Scientist: The target is bacterial bleomycin resistance protein: MTLTQLTPMLNVSNLEASLAFYETALNFKLVSPRDALKEWRWGTIRSGNAELMLSETGTDLNLARDINPNQDTRWPTVFYFYLDDVESLYQHLIKNGYQGTPLETTFYGMREFSIQDPDGHMLTFGQDAG

The starting design is an 89-residue minibinder: QNFPPLSFNKSEKKLLKATQKLMKKIYEKQLAKVSKKYADGSDAEKEKKEKRSAKRKARSLDMKLKLFLLQNGANGLTAEELARLLQRQ

A model of the two together, with the target as the first chain:
Amino acid sequence: MTLTQLTPMLNVSNLEASLAFYETALNFKLVSPRDALKEWRWGTIRSGNAELMLSETGTDLNLARDINPNQDTRWPTVFYFYLDDVESLYQHLIKNGYQGTPLETTFYGMREFSIQDPDGHMLTFGQDAG
Amino acid sequence: QNFPPLSFNKSEKKLLKATQKLMKKIYEKQLAKVSKKYADGSDAEKEKKEKRSAKRKARSLDMKLKLFLLQNGANGLTAEELARLLQRQ
């Protein structure tokens, strides 16, 4: 038997802010019912084959480390995205005022850059340099 | 819309670059070792797989380096100390 899909659930502090970020910066689309945003403080977003759930947590909970593993950990989780045009995504982000690590060719042959979402989740985007 | 930037100060950039140079040397040595192992074309598919594995390891270490510096700063470490720390996982 083979697993068919992974859909991480990210806990976020402000659902509307996170949705705006993923839609505007990364071209995700909301694919769950919009009514669920208000009623459940939850939604599913997709960009191509990449799918995430966003779930709004309350205020500062004792679960902050479990919600955002980068907050207090030596080896944080990274969401690494492969894409077919990392240059265009990078220029789009700069044009829209987002800032992360510079797009560069790594010593292992990737064109890569990283950003954080509004809650500090680490997102890296990479394409083979050829 | 603005979100907090991922950025390094001058000392962090210097340590980042110095550590990446050491990691590049290790990566290139591993690639050369794989190429020597399969020098006569004895198994091109295994060679490609082992080089891909070396690339994935190098990428993992580089990501750990960047995250370490964002969380901890340069804080007096040398590139050799940091490379050794990240390699020991």

Where do they meet?

Colleague: The binder's opening loop lies along target Y98 to T101 and S114 to P118. Helices 1 and 2 surround target F107 and Y108, while helices 2 and 3 reach target W75. All structures and effects here come from computational prediction, not measurement.

Scientist: What do the binder mutations F3→L, A58→E and L67→I do?

Colleague: Loop residue F3 touches target F21, Y98 and P118. In helix 2, A58 meets target F107 and Y108, and L67 meets target P76, V78 and M122. Predicted binding is much weaker. No reliable pose emerges, though burying a charge at 58 could be costly.

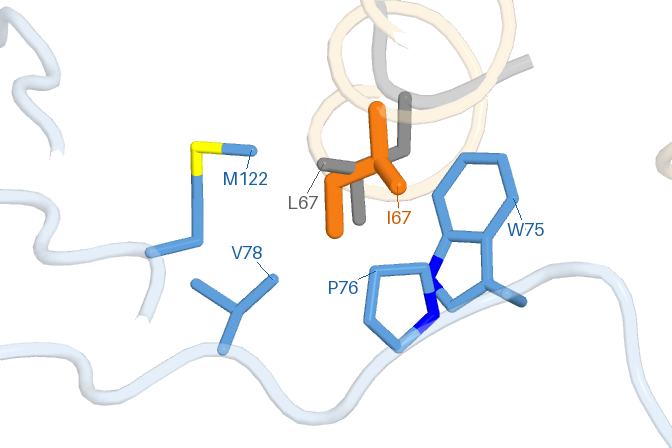
L67→I, with the old side chain gray, the new one orange, and target W75, P76, V78 and M122 blue. Each close-up shows one of several predicted models, with close polar atoms joined by dashes; the description keeps to bonds found in a majority of the models.

Scientist: And K24→R, Y27→L, R59→M and Q71→D?

Colleague: Helix 1's K24 and Y27 touch target F107, R59 hydrogen-bonds to target Y82, and Q71 grazes target R74. Predicted binding hardly changes. M59 meets target Y80, Y108 and M110, but binder K55 loses its salt bridge to target D128, so gains and losses may cancel.

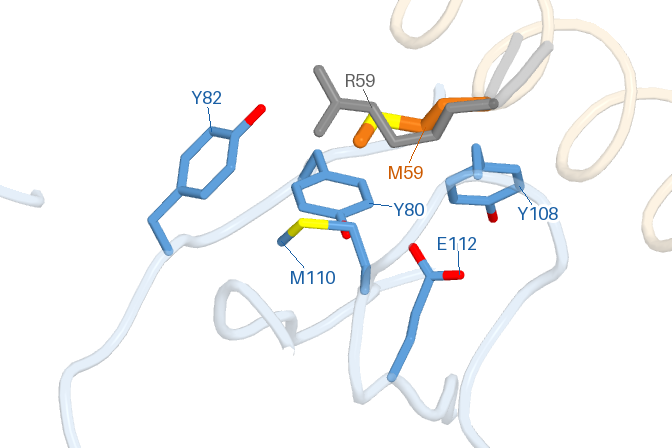
R59→M beside target Y80, Y82 and Y108.

Scientist: What about Q1→F, Q20→E, K24→M and D62→E?

Colleague: Q1 touches target Y98, Q20 and K24 touch target F107, and D62 hydrogen-bonds to target Y108. The variant is predicted to bind about equally well. F1 adds target A20 and T24, perhaps offsetting the bond E62 loses.

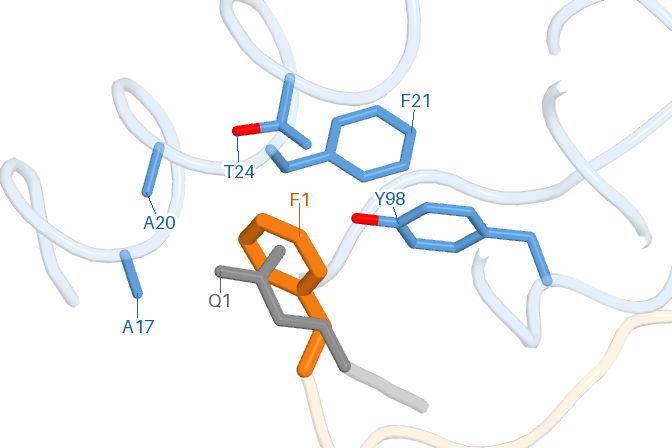
Q1→F beside target A20, T24 and Y98.

Scientist: And Q1→H, F3→Y, R59→Q and L67→I?

Colleague: Q1 and F3 share target Y98, while R59 and L67 cover target Y80 and V78. Predicted binding stays similar. The Y98 and V78 contacts go and binder Q71 gains target R74, which doesn't readily explain the tie.

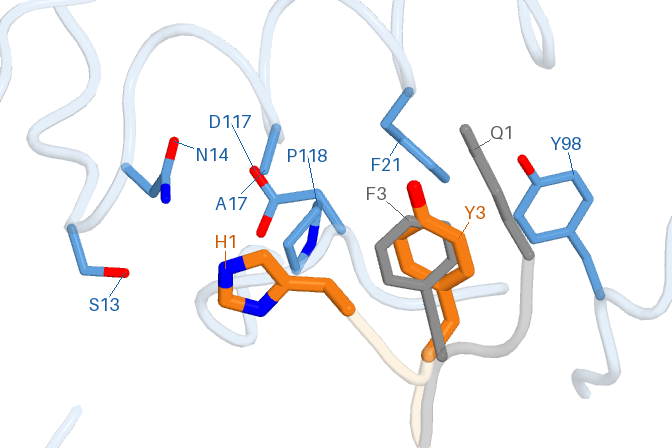
F3→Y and Q1→H near target F21, Y98 and P118.

Scientist: What does A58→V do alone?

Colleague: A58 sits against target F107 and Y108. Valine is predicted to bind worse, with no dependable pose. Its branched side chain probably crowds those rings.

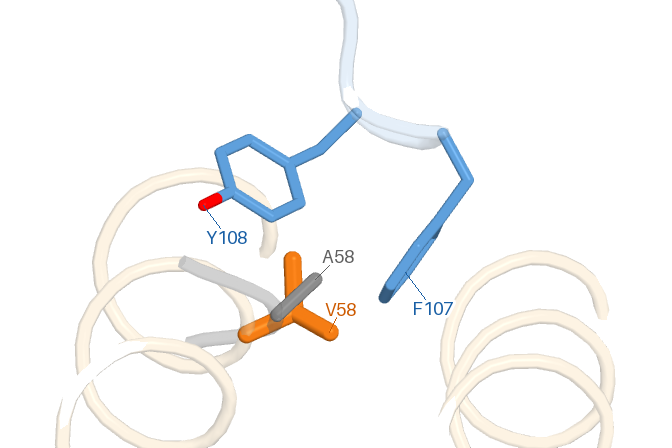
A58→V beside target F107 and Y108.

Scientist: How about P4→H, Q20→Y, K55→M and L67→M?

Colleague: P4 grazes target Q116, Q20 meets target F107, K55 pairs with target D128, and L67 touches target V78. Predicted binding is weaker and the pose uncertain. Removing the salt bridge may contribute.

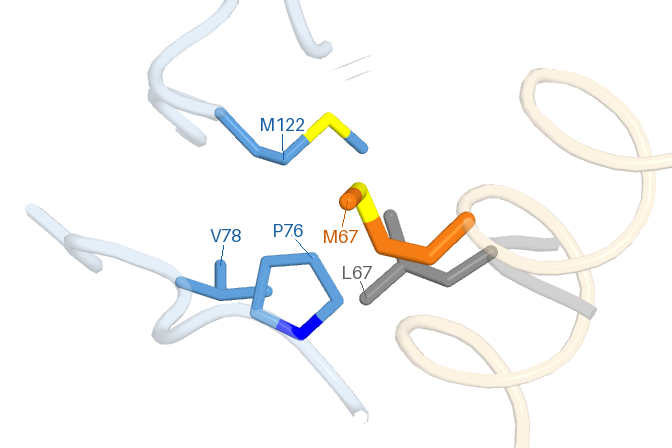
L67→M beside target P76, V78 and M122.

Scientist: And P4→S, K64→Y and L85→G?

Colleague: P4 brushes target Q116, K64 lies against target W75, and L85 has no stable partner. This variant is predicted to bind worse. It cannot be placed confidently, but glycine might destabilize helix 3.

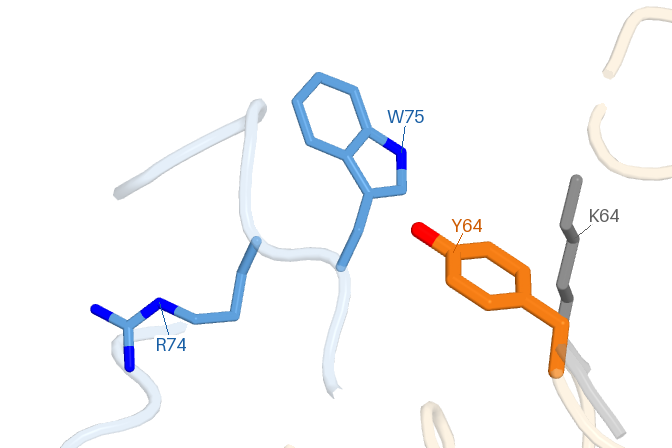
K64→Y beside target R74 and W75.

Scientist: What about R59→M by itself?

Colleague: R59 touches target Y80 and Y108 and hydrogen-bonds to Y82. Predicted binding is stronger, making this the working design. Methionine loses that bond but keeps both ring contacts, and binder L6 gains backbone bonds to target Q99 and T101. An uncharged, flexible chain probably suits this aromatic patch.

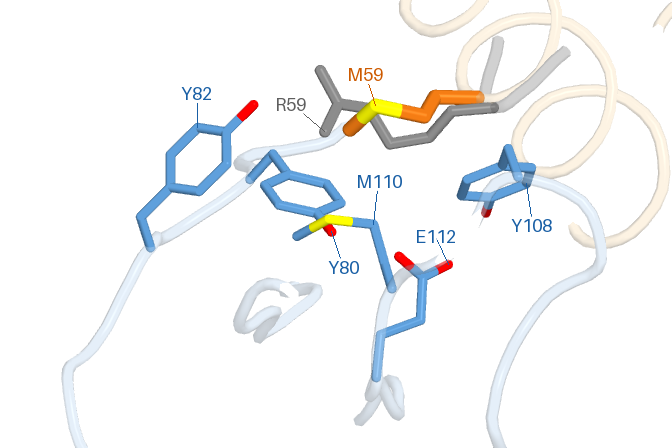
R59→M among target Y80, Y82 and Y108.

Scientist: From there, F3→M?

Colleague: F3 rests on target F21, Y98 and P118. The mutation weakens predicted binding. Methionine touches only target D117 and P118, and binder L6 loses those backbone bonds, suggesting that the ring helps anchor the loop.

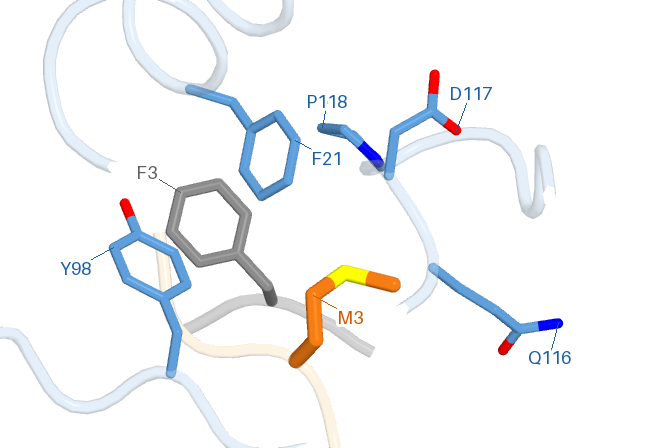
F3→M near target F21, Y98 and P118.

Scientist: And F3→L, K55→W and L86→F?

Colleague: F3 meets target F21 and Y98, K55 pairs with target D128, and L86 currently lacks a steady contact. Predicted binding is far weaker. W55 bonds to target Y108's backbone and F86 reaches target W75, apparently too little to replace the lost ring contacts and salt bridge.

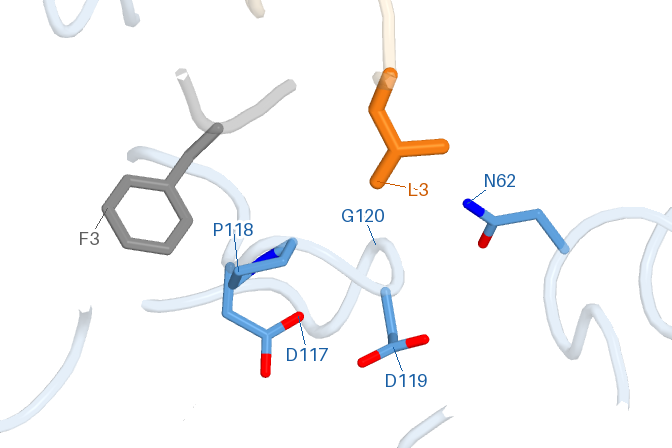
F3→L near target D117 and P118, with the old binder laid onto the new pose.

Scientist: What of F3→L, F8→Y, Q20→T and D62→E?

Colleague: F3 touches target F21 and Y98, F8 grazes target T101, Q20 meets target F107, and D62 bonds to target Y108. The variant is predicted to bind much worse. Y8 gains target P102, but L3 retains only target P118 and E62 loses the bond. Either loss could matter.

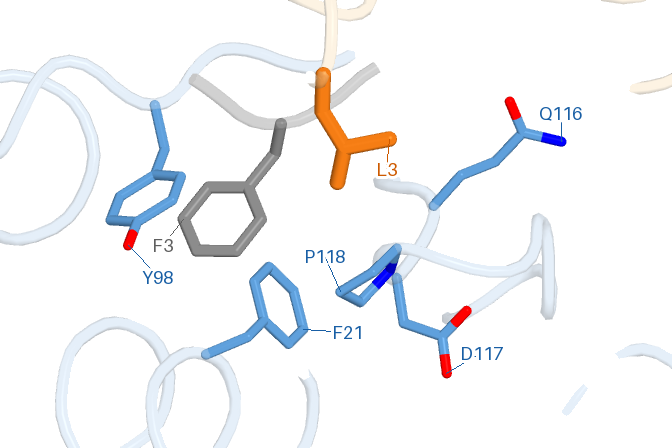
F3→L near target F21, Y98 and P118.

Scientist: And D62→V alone?

Colleague: D62 bonds to target Y108 but sits near the similarly charged target E112. Predicted binding is essentially unchanged. Valine still touches target F107 and Y108, and relief from repulsion may balance the lost bond.

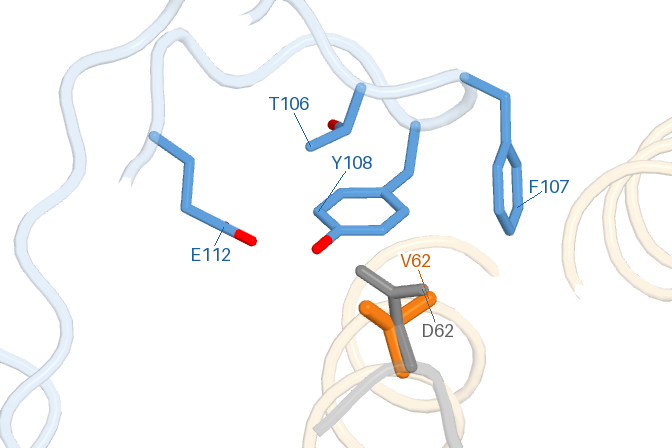
D62→V beside target F107, Y108 and E112.

Scientist: What happens with L16→K?

Colleague: L16, in helix 1, has no lasting target contact. Predicted binding becomes much weaker, with no trustworthy pose. Interface contacts don't explain this; leucine may support the binder's own fold.

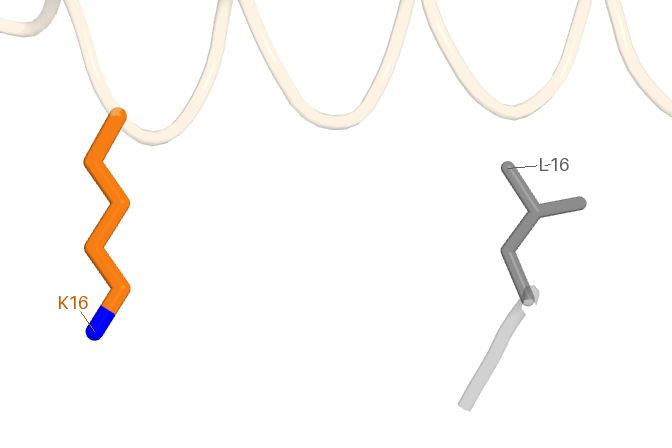
L16→K, with the variant laid onto the earlier design's pose.

Scientist: How about F3→Y, S7→V, D62→T and L70→Q?

Colleague: F3 meets target F21 and Y98, and D62 bonds to target Y108. S7 and L70 only brush target Q99 and M122. This variant is predicted to bind far better and becomes the working design. The pose shifts: Y3 bonds to target L63's backbone, V7 covers target Q99 and G100, and Q70 bonds to target R65 and Q116. T62 keeps its bond without the charge. Better polar pairing may explain the gain, though no mutation is isolated.

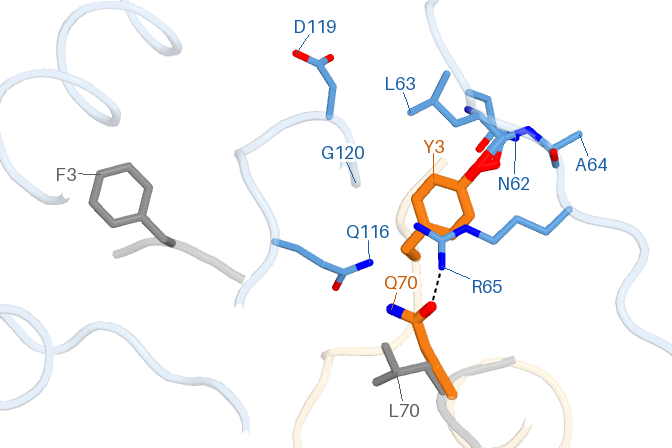
F3→Y and L70→Q near target L63, R65 and Q116, with the old binder laid onto the new pose.

Scientist: And K64→Q, Q70→A and Q71→S?

Colleague: K64 touches target W75, Q70 bonds to target R65 and Q116, and Q71 to target I67's backbone. Predicted binding is weaker. Q64 only grazes its partner, while A70 and S71 lose theirs, probably being too short.

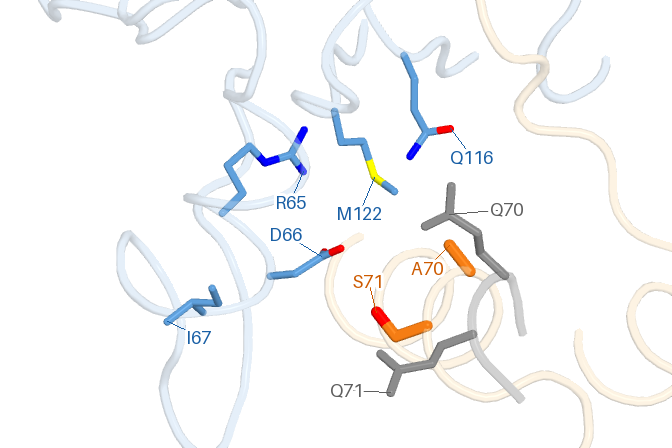
Q71→S and Q70→A near target R65, I67 and Q116.

Scientist: What about P4→K, K13→Q and L85→Y?

Colleague: P4 grazes target Q116, K13 has no stable partner, and L85 touches target P69. Predicted binding strengthens, and the working design takes all three. K4's backbone bonds to target Q116, Y85 meets target W75, and binder Y3 settles against target F21 and Y98. Either the loop's seating or the new aromatic pairing could be responsible.

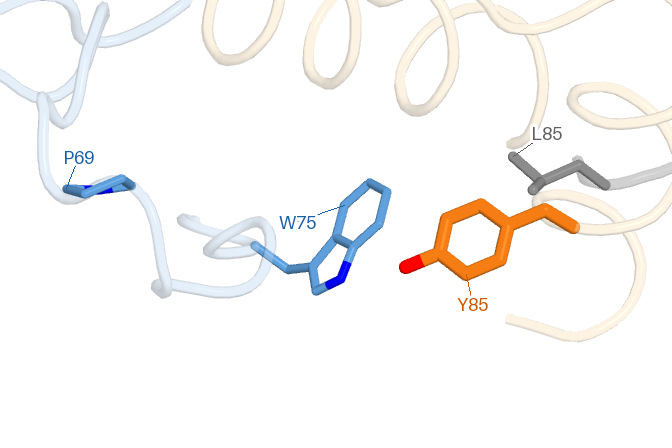
L85→Y beside target P69 and W75.

Scientist: And A58→I, M59→Q, L67→I and Q70→R?

Colleague: A58 and M59 touch target Y108, L67 and Q70 touch target M122, and Q70 bonds to target Q116. The variant is predicted to bind much worse. Both isoleucines retain their partners, Q59 bonds to target Y80 and Y82, and binder K66 loses its salt bridge to target E112. Crowding at 58 is a plausible contributor.

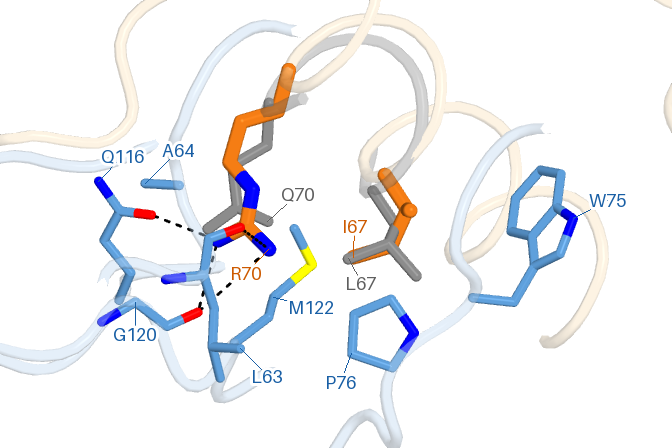
Q70→R and L67→I near target W75, Q116 and M122.

Scientist: What do Y3→F, L6→V and L67→V do?

Colleague: Y3 bonds to target Q116's backbone, L6 pairs with the backbones of target Q99 and T101, and L67 reaches target V78. Weaker binding is predicted. The bonds to target Q116 and T101 disappear, as does that V78 contact, so the hydroxyl and leucine's reach may both matter.

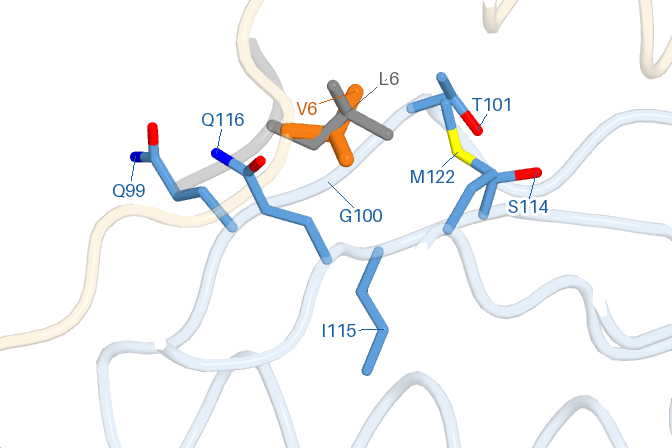
L6→V near target Q99, T101 and Q116.

Scientist: And K24→N, A58→V and M63→A?

Colleague: K24 and A58 touch target F107, and M63 covers target V78 and Y80. Predicted binding is far weaker. N24 and V58 keep their partners, but A63 loses target Y80 and binder T62 loses its hydrogen bond. Crowding at 58 and a gap at 63 may combine.

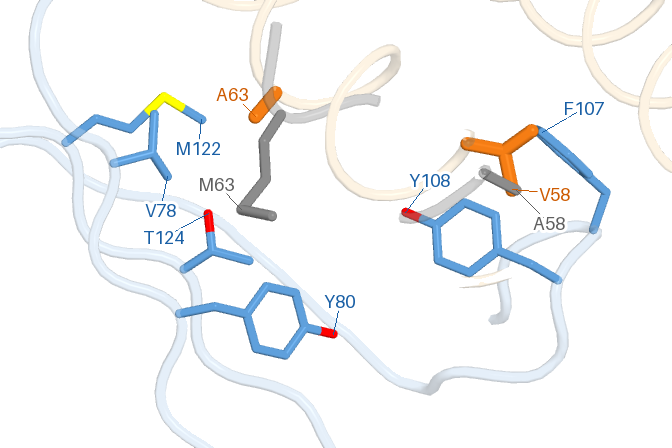
M63→A and A58→V near target V78, Y80, F107 and Y108.

Scientist: Which design comes out best overall?

Colleague: The working design with F3→Y, P4→K, S7→V, K13→Q, R59→M, D62→T, L70→Q and L85→Y, which is predicted to bind far better than the start: QNYKPLVFNKSEQKLLKATQKLMKKIYEKQLAKVSKKYADGSDAEKEKKEKRSAKRKAMSLTMKLKLFLQQNGANGLTAEELARYLQRQ

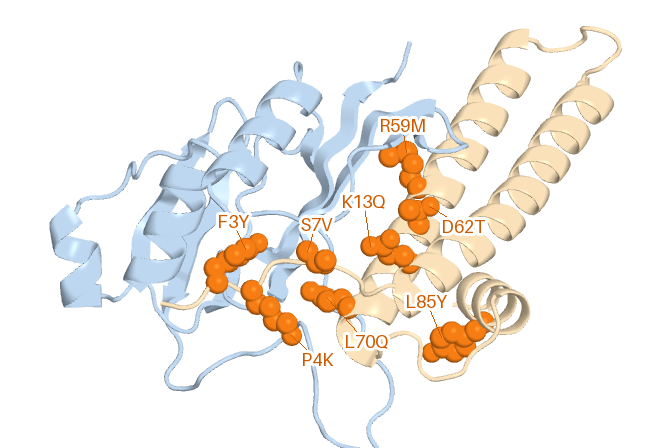
The final complex, with the target pale blue, the binder pale orange and the changed side chains as orange spheres.

Scientist: So what does this target want from a binder?

Colleague: In the binder's loop, the predictions favor an aromatic residue at 3 against target F21 and Y98, and leucine at 6 with its backbone paired to target Q99 and T101. Around target Y108, they favor small alanine at 58, nonpolar methionine at 59 and an uncharged hydrogen-bonding residue at 62. They also favor hydrophobic binder M63 and L67 over target V78, long polar Q70 and Q71, Y85 against target W75, and K55 paired with target D128. Only M59's benefit is isolated; most other preferences are inferred from combined mutations.

The predictions argue against enlarging binder position 58, removing the ring at 3, shortening 70 and 71 together, or putting lysine at 16, even though that position makes no steady contact with the target.